# Side-chain chemistry of a minibinder for DNA polymerase III subunit beta

The target was DNA polymerase III subunit beta from Chromatiaceae, or possibly one domain of it.

Target sequence: MNVDEDNLLGRMVEVIVREVDPDAVILFGSRARGEAGPDSDVDLLVIDKGDFSMQRSRRLVAGWLYRKLAGFGVAKDLVLYSKDEVSRFAGSPNHLVARALREGRWLYERGA

Its binding site combined strands, helices and loops. The binder was a helical miniprotein of 75 residues that faced this site with its first and third helices.

Starting binder sequence: QNPVDAFEGAAGYSFFLRLQMKRAQVATTIEQVRALQRNVEAVLRRTGDAEVRDEAESLLEVLAEDLAELEREAQ

This is the structural model for those sequences.
Amino acid sequence: MNVDEDNLLGRMVEVIVREVDPDAVILFGSRARGEAGPDSDVDLLVIDKGDFSMQRSRRLVAGWLYRKLAGFGVAKDLVLYSKDEVSRFAGSPNHLVARALREGRWLYERGA
Amino acid sequence: QNPVDAFEGAAGYSFFLRLQMKRAQVATTIEQVRALQRNVEAVLRRTGDAEVRDEAESLLEVLAEDLAELEREAQ
Repeated sequence: MNVDEDNLLGRMVEVIVREVDPDAVILFGSRARGEAGPDSDVDLLVIDKGDFSMQRSRRLVAGWLYRKLAGFGVAKDLVLYSKDEVSRFAGSPNHLVARALREGRWLYERGA
Repeated sequence: QNPVDAFEGAAGYSFFLRLQMKRAQVATTIEQVRALQRNVEAVLRRTGDAEVRDEAESLLEVLAEDLAELEREAQ
């Protein structure tokens, strides 16, 4: 396991948790599968504790997170889903959510 | 004609929809959201796969909320 990568992911998770207070943050994609090269994106699923709405815009939350994570020097790909959306797609084997829940590396989970 | 034509099968369409979801999260204009709506609707015209269609319909719900937000801001 790469200690420098773990330190980077840990610092990114600290920012995400501070800024959005999610239910979970899951690393997925090539880095989670151990297939990543040094230039591979950091693919993160962020599971929100509530719902998105006009009062909590998915677009504005995502934009805010990208700005707060800009200084980490890695390409990143954030996908934000609500708990209801996760429940809806957890059983759909081709869906990103189902793949992340099954194959992902859980970097943060509320109450864990 | 539509970017979806580079994709095929349930896995391909689900991957295409993931790309549209990523773009939706950073969309800042009505035209960007409308283009994404057209791309997602194109998936519905190409497949009867129930899981892909459910994913597409969920994303259309997201895009409708995004469009309403942007239209309100333009007023």

Binder helix 1 lay against the target strand from D77 to Y81 and reached target Y66, N94 and L96. The acidic helix 3 ran past target R58, R59, R88 and F89. All structures and binding outcomes here were computational predictions, and none came from an assay. Each mutant of the binder was compared with the parent sequence, meaning the best design up to that point.

1. Q25M+G48D+E51D. Binder Q25 had rested against target R58 and V79 and hydrogen-bonded to the backbone of L78 and L80. Binder E51 had touched target S92, while G48 lay in a loop with no lasting contact. The mutant outperformed the starting design in silico and became the parent sequence. M25 kept the packing without the hydrogen bonds, D51 still met S92, and D48 stayed free. Methionine plausibly suited the nonpolar surface around target V79, although no mutation was tested separately.

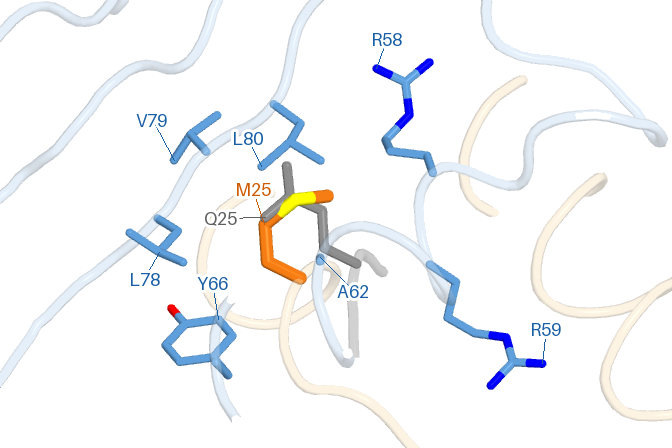
Q25M near target R58, V79 and L80, with the old side chain gray, the new one orange and target residues blue. These views use one predicted model apiece and draw its polar contacts as dashes; a bond that most other predictions lack is treated as absent in the text.

2. A10P+D54E+R72A. Binder D54, in helix 3, had formed a salt bridge with target R88 and leaned on F89. Binder A10 and R72 had only grazed target N94 and M54, respectively. This combination outperformed the parent sequence in silico, and all three mutations were carried forward. E54 and P10 kept their predecessors' contacts, A72 had no steady partner, and binder D51 left target S92. These contacts did not explain the gain.

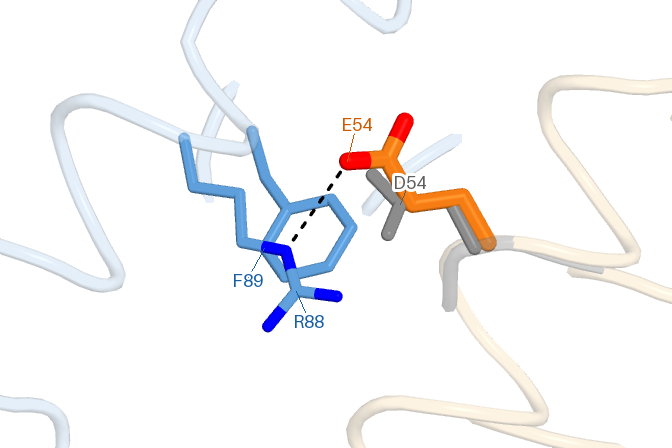
Binder mutation D54E beside target R88 and F89.

3. E54D. The glutamate that paired with target R88 and touched F89 was shortened by one methylene group. In silico, the mutant underperformed the parent sequence. D54 made the same kinds of contact, so the structural cause was unclear. Still, this isolated reversal suggested that D54E had contributed to the preceding gain.

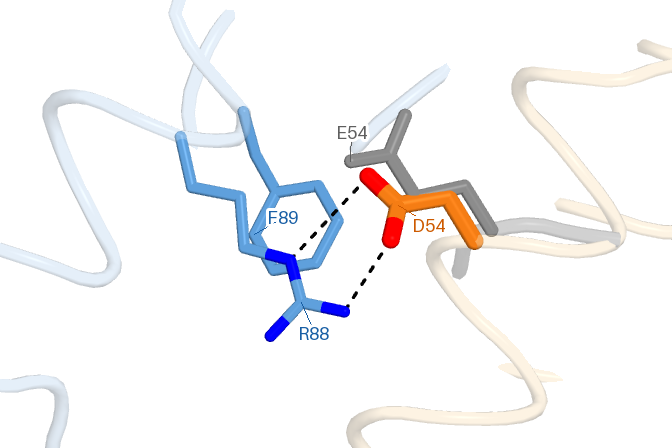
Binder mutation E54D beside target R88 and F89.

4. E73L. Near the end of helix 3, binder E73 had formed a salt bridge with target R59. Leucine there underperformed by a wide margin in silico. It hardly reached R59, and binder E54 traded its bridge to target R88 for a hydrogen bond to S92. A new bridge from binder E65 to target R58 evidently did not compensate. The likely cost was removing a negative charge beside an arginine.

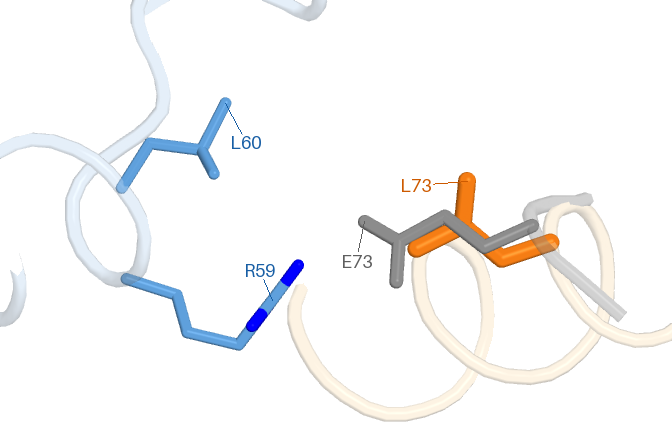
E73L with target R59 and L60.

5. E54D+E55Q+D66M. These three helix 3 acids had contacted target R88 and F89 (E54), H95 (E55) and R59 (D66). The mutant greatly underperformed the parent sequence in silico. D54 and M66 merely brushed target S92 and R58, respectively, while Q55 lay against N94 and H95. In helix 1, binder S14 lost target N94, and binder K22 lost its bridge to target D77. Reduced negative charge may have unsettled the fit against this arginine-rich surface, but the individual effects could not be separated.

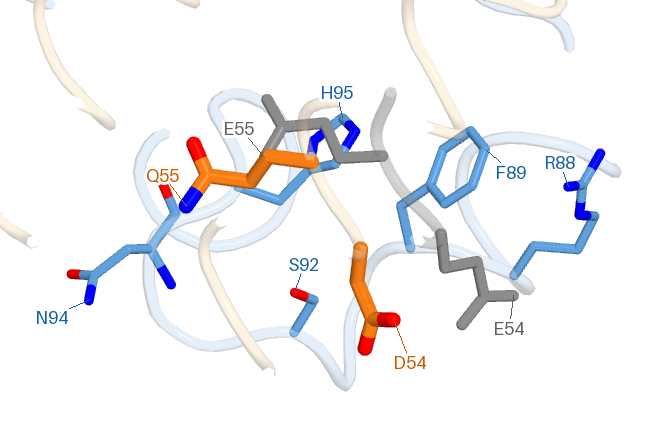
E55Q and E54D among target R88, F89, S92, N94 and H95.

6. K22R+E54D+S58A. Binder K22, in helix 1, had touched target F28 and bridged both D43 and D77. Binder E54 had paired with target R88 and, like binder S58, contacted target F89. The result fell far short in silico, underperforming the parent sequence. R22 retained only D77, D54 kept R88 but lost F89, and A58 still touched F89. Conservative substitutions thus thinned two regions of the interface, and either loss could have mattered.

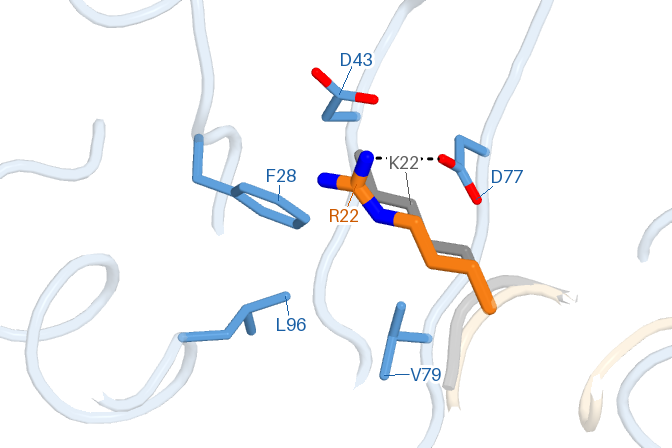
K22R near target F28, D43 and D77.

7. M21Y+V26L+S58V. In helix 1, binder M21 had covered target V79 and Y81, and binder V26 had met target Y66. Binder S58 had sat against target F89. Together the mutations underperformed heavily in silico. Y21 kept its neighbours and added a hydrogen bond to the target L80 backbone, and V58 stayed on F89. However, L26 lost Y66, and binder S14 and R18 lost their hydrogen bonds to target N94. The extra bulk may have changed how helix 1 was seated.

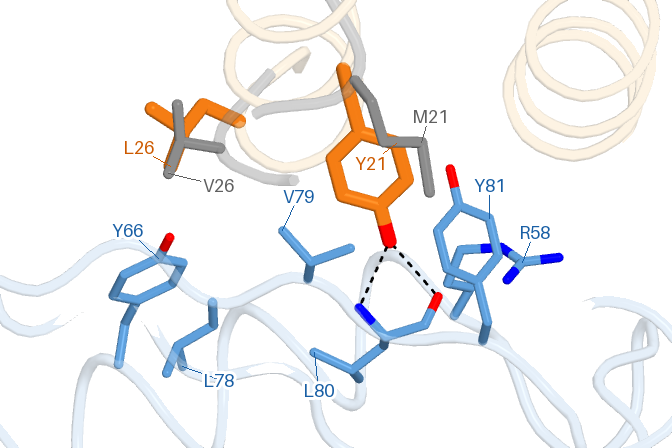
M21Y and V26L with target Y66, V79, L80 and Y81.

8. M25D. Binder M25 had nestled against target R58, V79 and L80. With aspartate in its place, the design severely underperformed the parent sequence in silico. No reliable bound arrangement was predicted. A short, charged side chain probably lost nonpolar contact and paid heavily for shedding water against the strand, even with an arginine nearby.

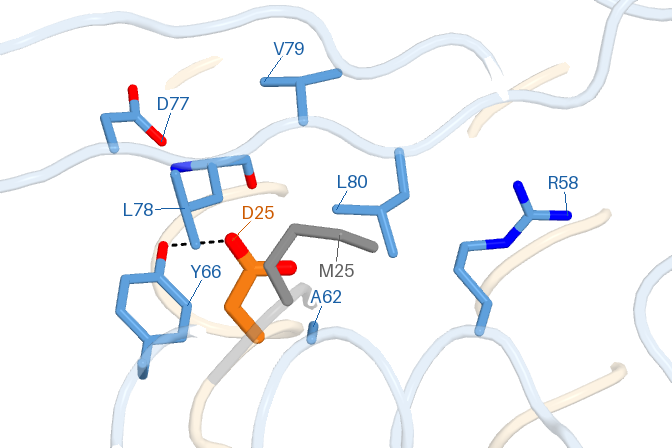
M25D near target R58, V79 and L80.

9. K22R. This time the lysine contacting target F28, D43 and D77 was replaced alone. The mutant underperformed in silico, and the gap was large. R22 bridged to target D41 and still touched D77, but both original salt bridges were gone, as were the hydrogen bonds from binder S14 and R18 to target N94. Since the charge was unchanged, the broad guanidinium group seemed a poor fit where lysine's compact amine had served two acids.

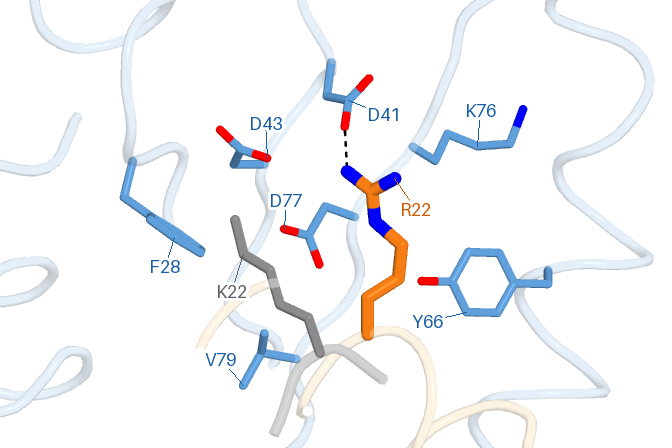
K22R with target F28, D41, D43 and D77.

10. A11S+V26A+E55Q. Binder A11 had skimmed target N94, while binder V26 and E55 had rested on target Y66 and H95, respectively. Compared with the parent sequence, this mutant underperformed in silico. Q55 kept H95, but S11 and A26 made no stable contact, and binder E54 lost target R88 and F89. Alanine was probably too small to reach Y66, though that was only one possible contribution.

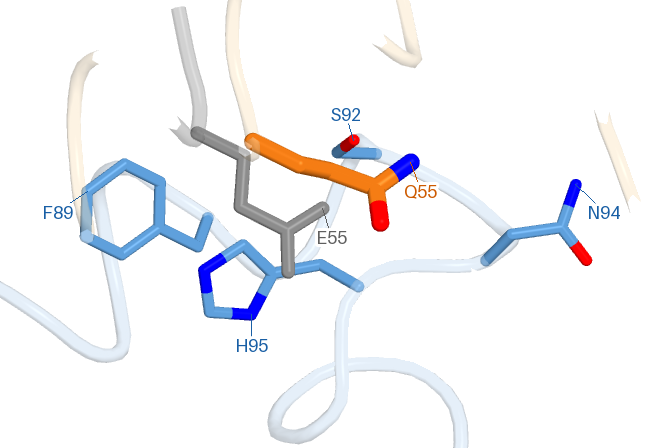
E55Q among target F89, S92, N94 and H95.

11. S14T+E54D+S58E. Binder S14 had hydrogen-bonded to the target N94 backbone. Binder E54 and S58 had both adjoined target F89, with E54 also bridging to target R88. In silico the mutant underperformed markedly. It could not be placed on the target with confidence, so its contacts were unknown. Crowding F89 with a larger, charged residue was one possible cause, alongside the already unfavorable E54D.

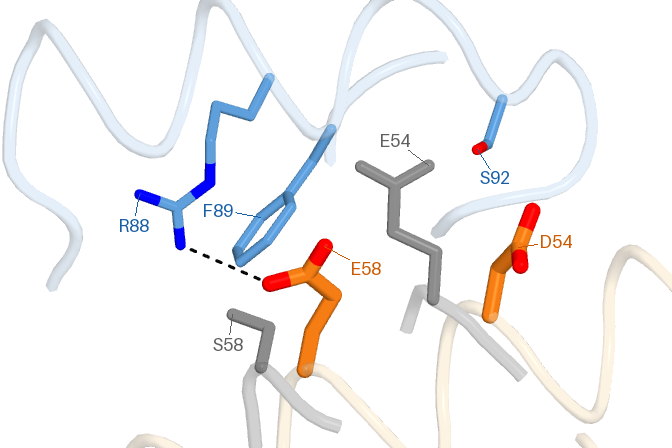
S58E and E54D near target R88, F89 and S92.

12. N2F+A11S+M21Y. Binder N2 had lacked a regular partner, A11 had been at the fringe of target N94, and M21 had lain over target V79 and Y81. This set strongly underperformed the parent sequence in silico. F2 and S11 made no lasting contact. Y21 again hydrogen-bonded to the target L80 backbone, but the binder shifted, and its S14 and R18 lost their bonds to target N94. Both tyrosine mutants shared that loss, which cast suspicion on the ring without isolating its effect.

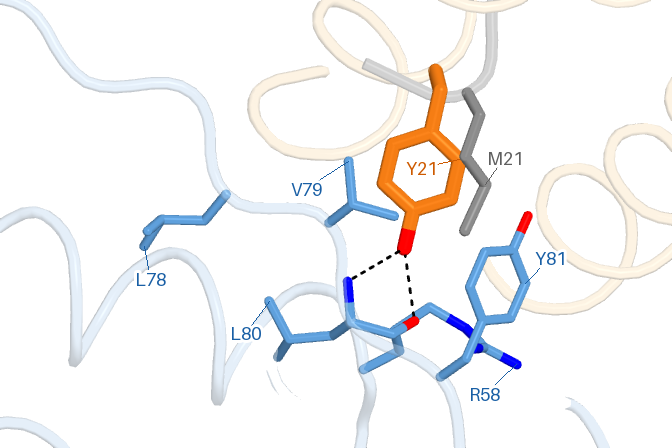
M21Y beside target V79, L80 and Y81.

13. E69P. Within helix 3, binder E69 had touched target M54, hydrogen-bonded to S57 and formed a salt bridge with R59. The proline mutant underperformed drastically in silico. No trustworthy model of the complex emerged. Proline removed the carboxylate and lacks the amide hydrogen that a helix uses, so it probably harmed both the contacts and the backbone supporting them.

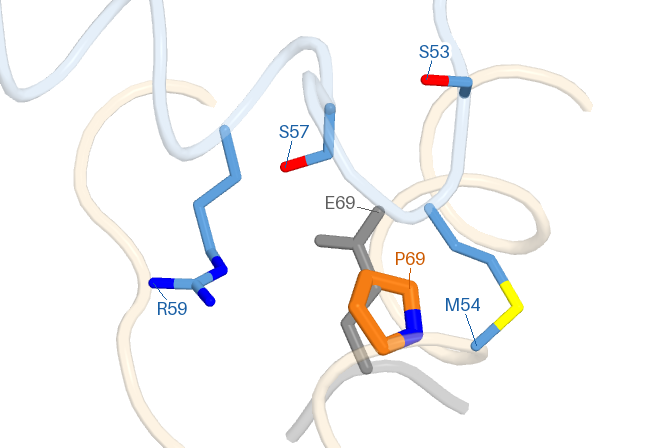
E69P with target S53, M54, S57 and R59.

14. R18D. In helix 1, binder R18 had hydrogen-bonded to the target N94 backbone and touched L96, while lying close to the positive charge of target R99. The charge reversal outperformed the parent sequence in silico and was carried forward. D18 formed a salt bridge with R99, stayed against L96 and hydrogen-bonded to its backbone. Binder M21, M25 and E65 also gained contacts with target R58, A62 and S53, respectively. Turning repulsion into attraction was the likeliest explanation.

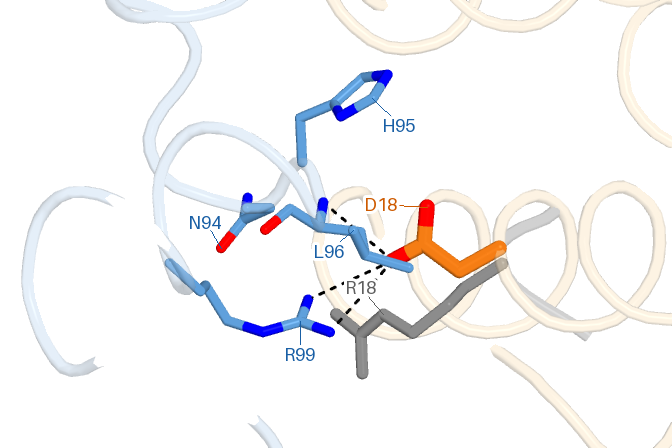
R18D among target N94, H95, L96 and R99.

15. M21V+V26A+D66A. Binder M21 had contacted target R58, V79 and Y81, while binder V26 and D66 had met target Y66 and R59, respectively. Against the new parent sequence, the mutant underperformed by a long way in silico. Its placement was too uncertain to assign contacts. Shrinking three interface side chains at once probably removed too much packing across the two helices.

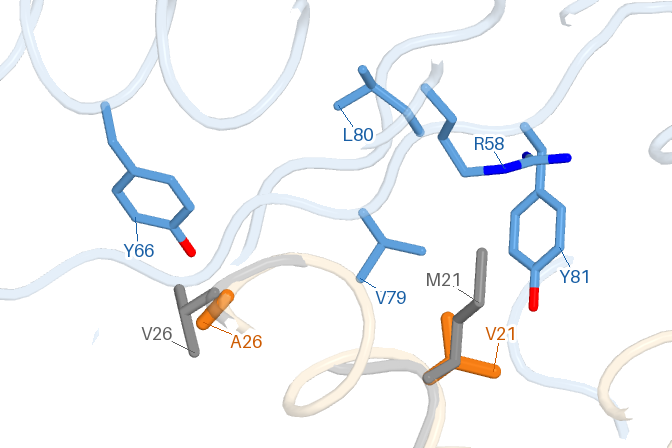
M21V and V26A, laid onto the parent sequence's pose, near target R58, Y66, V79 and Y81.

16. E54S. Binder E54 had lain against target R88 and F89 and formed a salt bridge with the arginine. The mutant performed about level with the parent sequence in silico, so glutamate was retained. S54 hydrogen-bonded to R88 through both its side chain and its backbone, perhaps making up for the lost bridge. Because serine was tolerated where aspartate had underperformed in an earlier parent sequence, neither charge nor length alone explained this position.

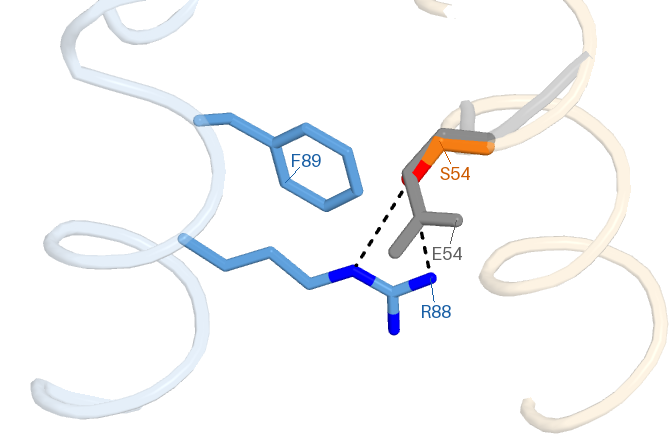
Binder mutation E54S beside target R88 and F89.

The best design overall was mutant 14, which carried A10P+R18D+Q25M+G48D+E51D+D54E+R72A. It far outperformed the starting design in silico, and its interface was predicted with confidence.

Final binder sequence: QNPVDAFEGPAGYSFFLDLQMKRAMVATTIEQVRALQRNVEAVLRRTDDADVREEAESLLEVLAEDLAELEAEAQ

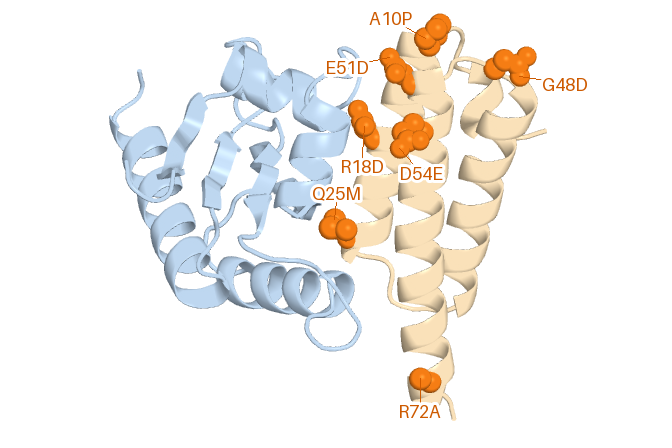
The whole final complex, with the target pale blue, the binder pale orange and side chains that differ from the start as orange spheres.

On binder helix 1, the predictions favored flexible, nonpolar methionines at positions 21 and 25 over target V79 and its neighbours, with valine at 26 against target Y66. Around this patch they favored lysine at 22 to bridge target D43 and D77, and aspartate at 18 to complement target R99. Serine at 14 supplied a hydrogen bond to the target N94 backbone that several underperforming mutants lost.

On helix 3, the predictions favored an acidic face. Binder D66, E69 and E73 gathered around target R59 together with binder L70, while binder E54 and E61 paired with target R88. Serine served about as well as glutamate at 54, and the small binder S58 sat against target F89.

The clearest choices to avoid, each tested alone, were arginine at 18 or 22, aspartate at 25 or 54, proline at 69 and leucine at 73. Resizing positions 21, 26 and 58, or removing the acids at 55 and 66, also went with poorer predicted binding, though those mutations were only examined in combinations.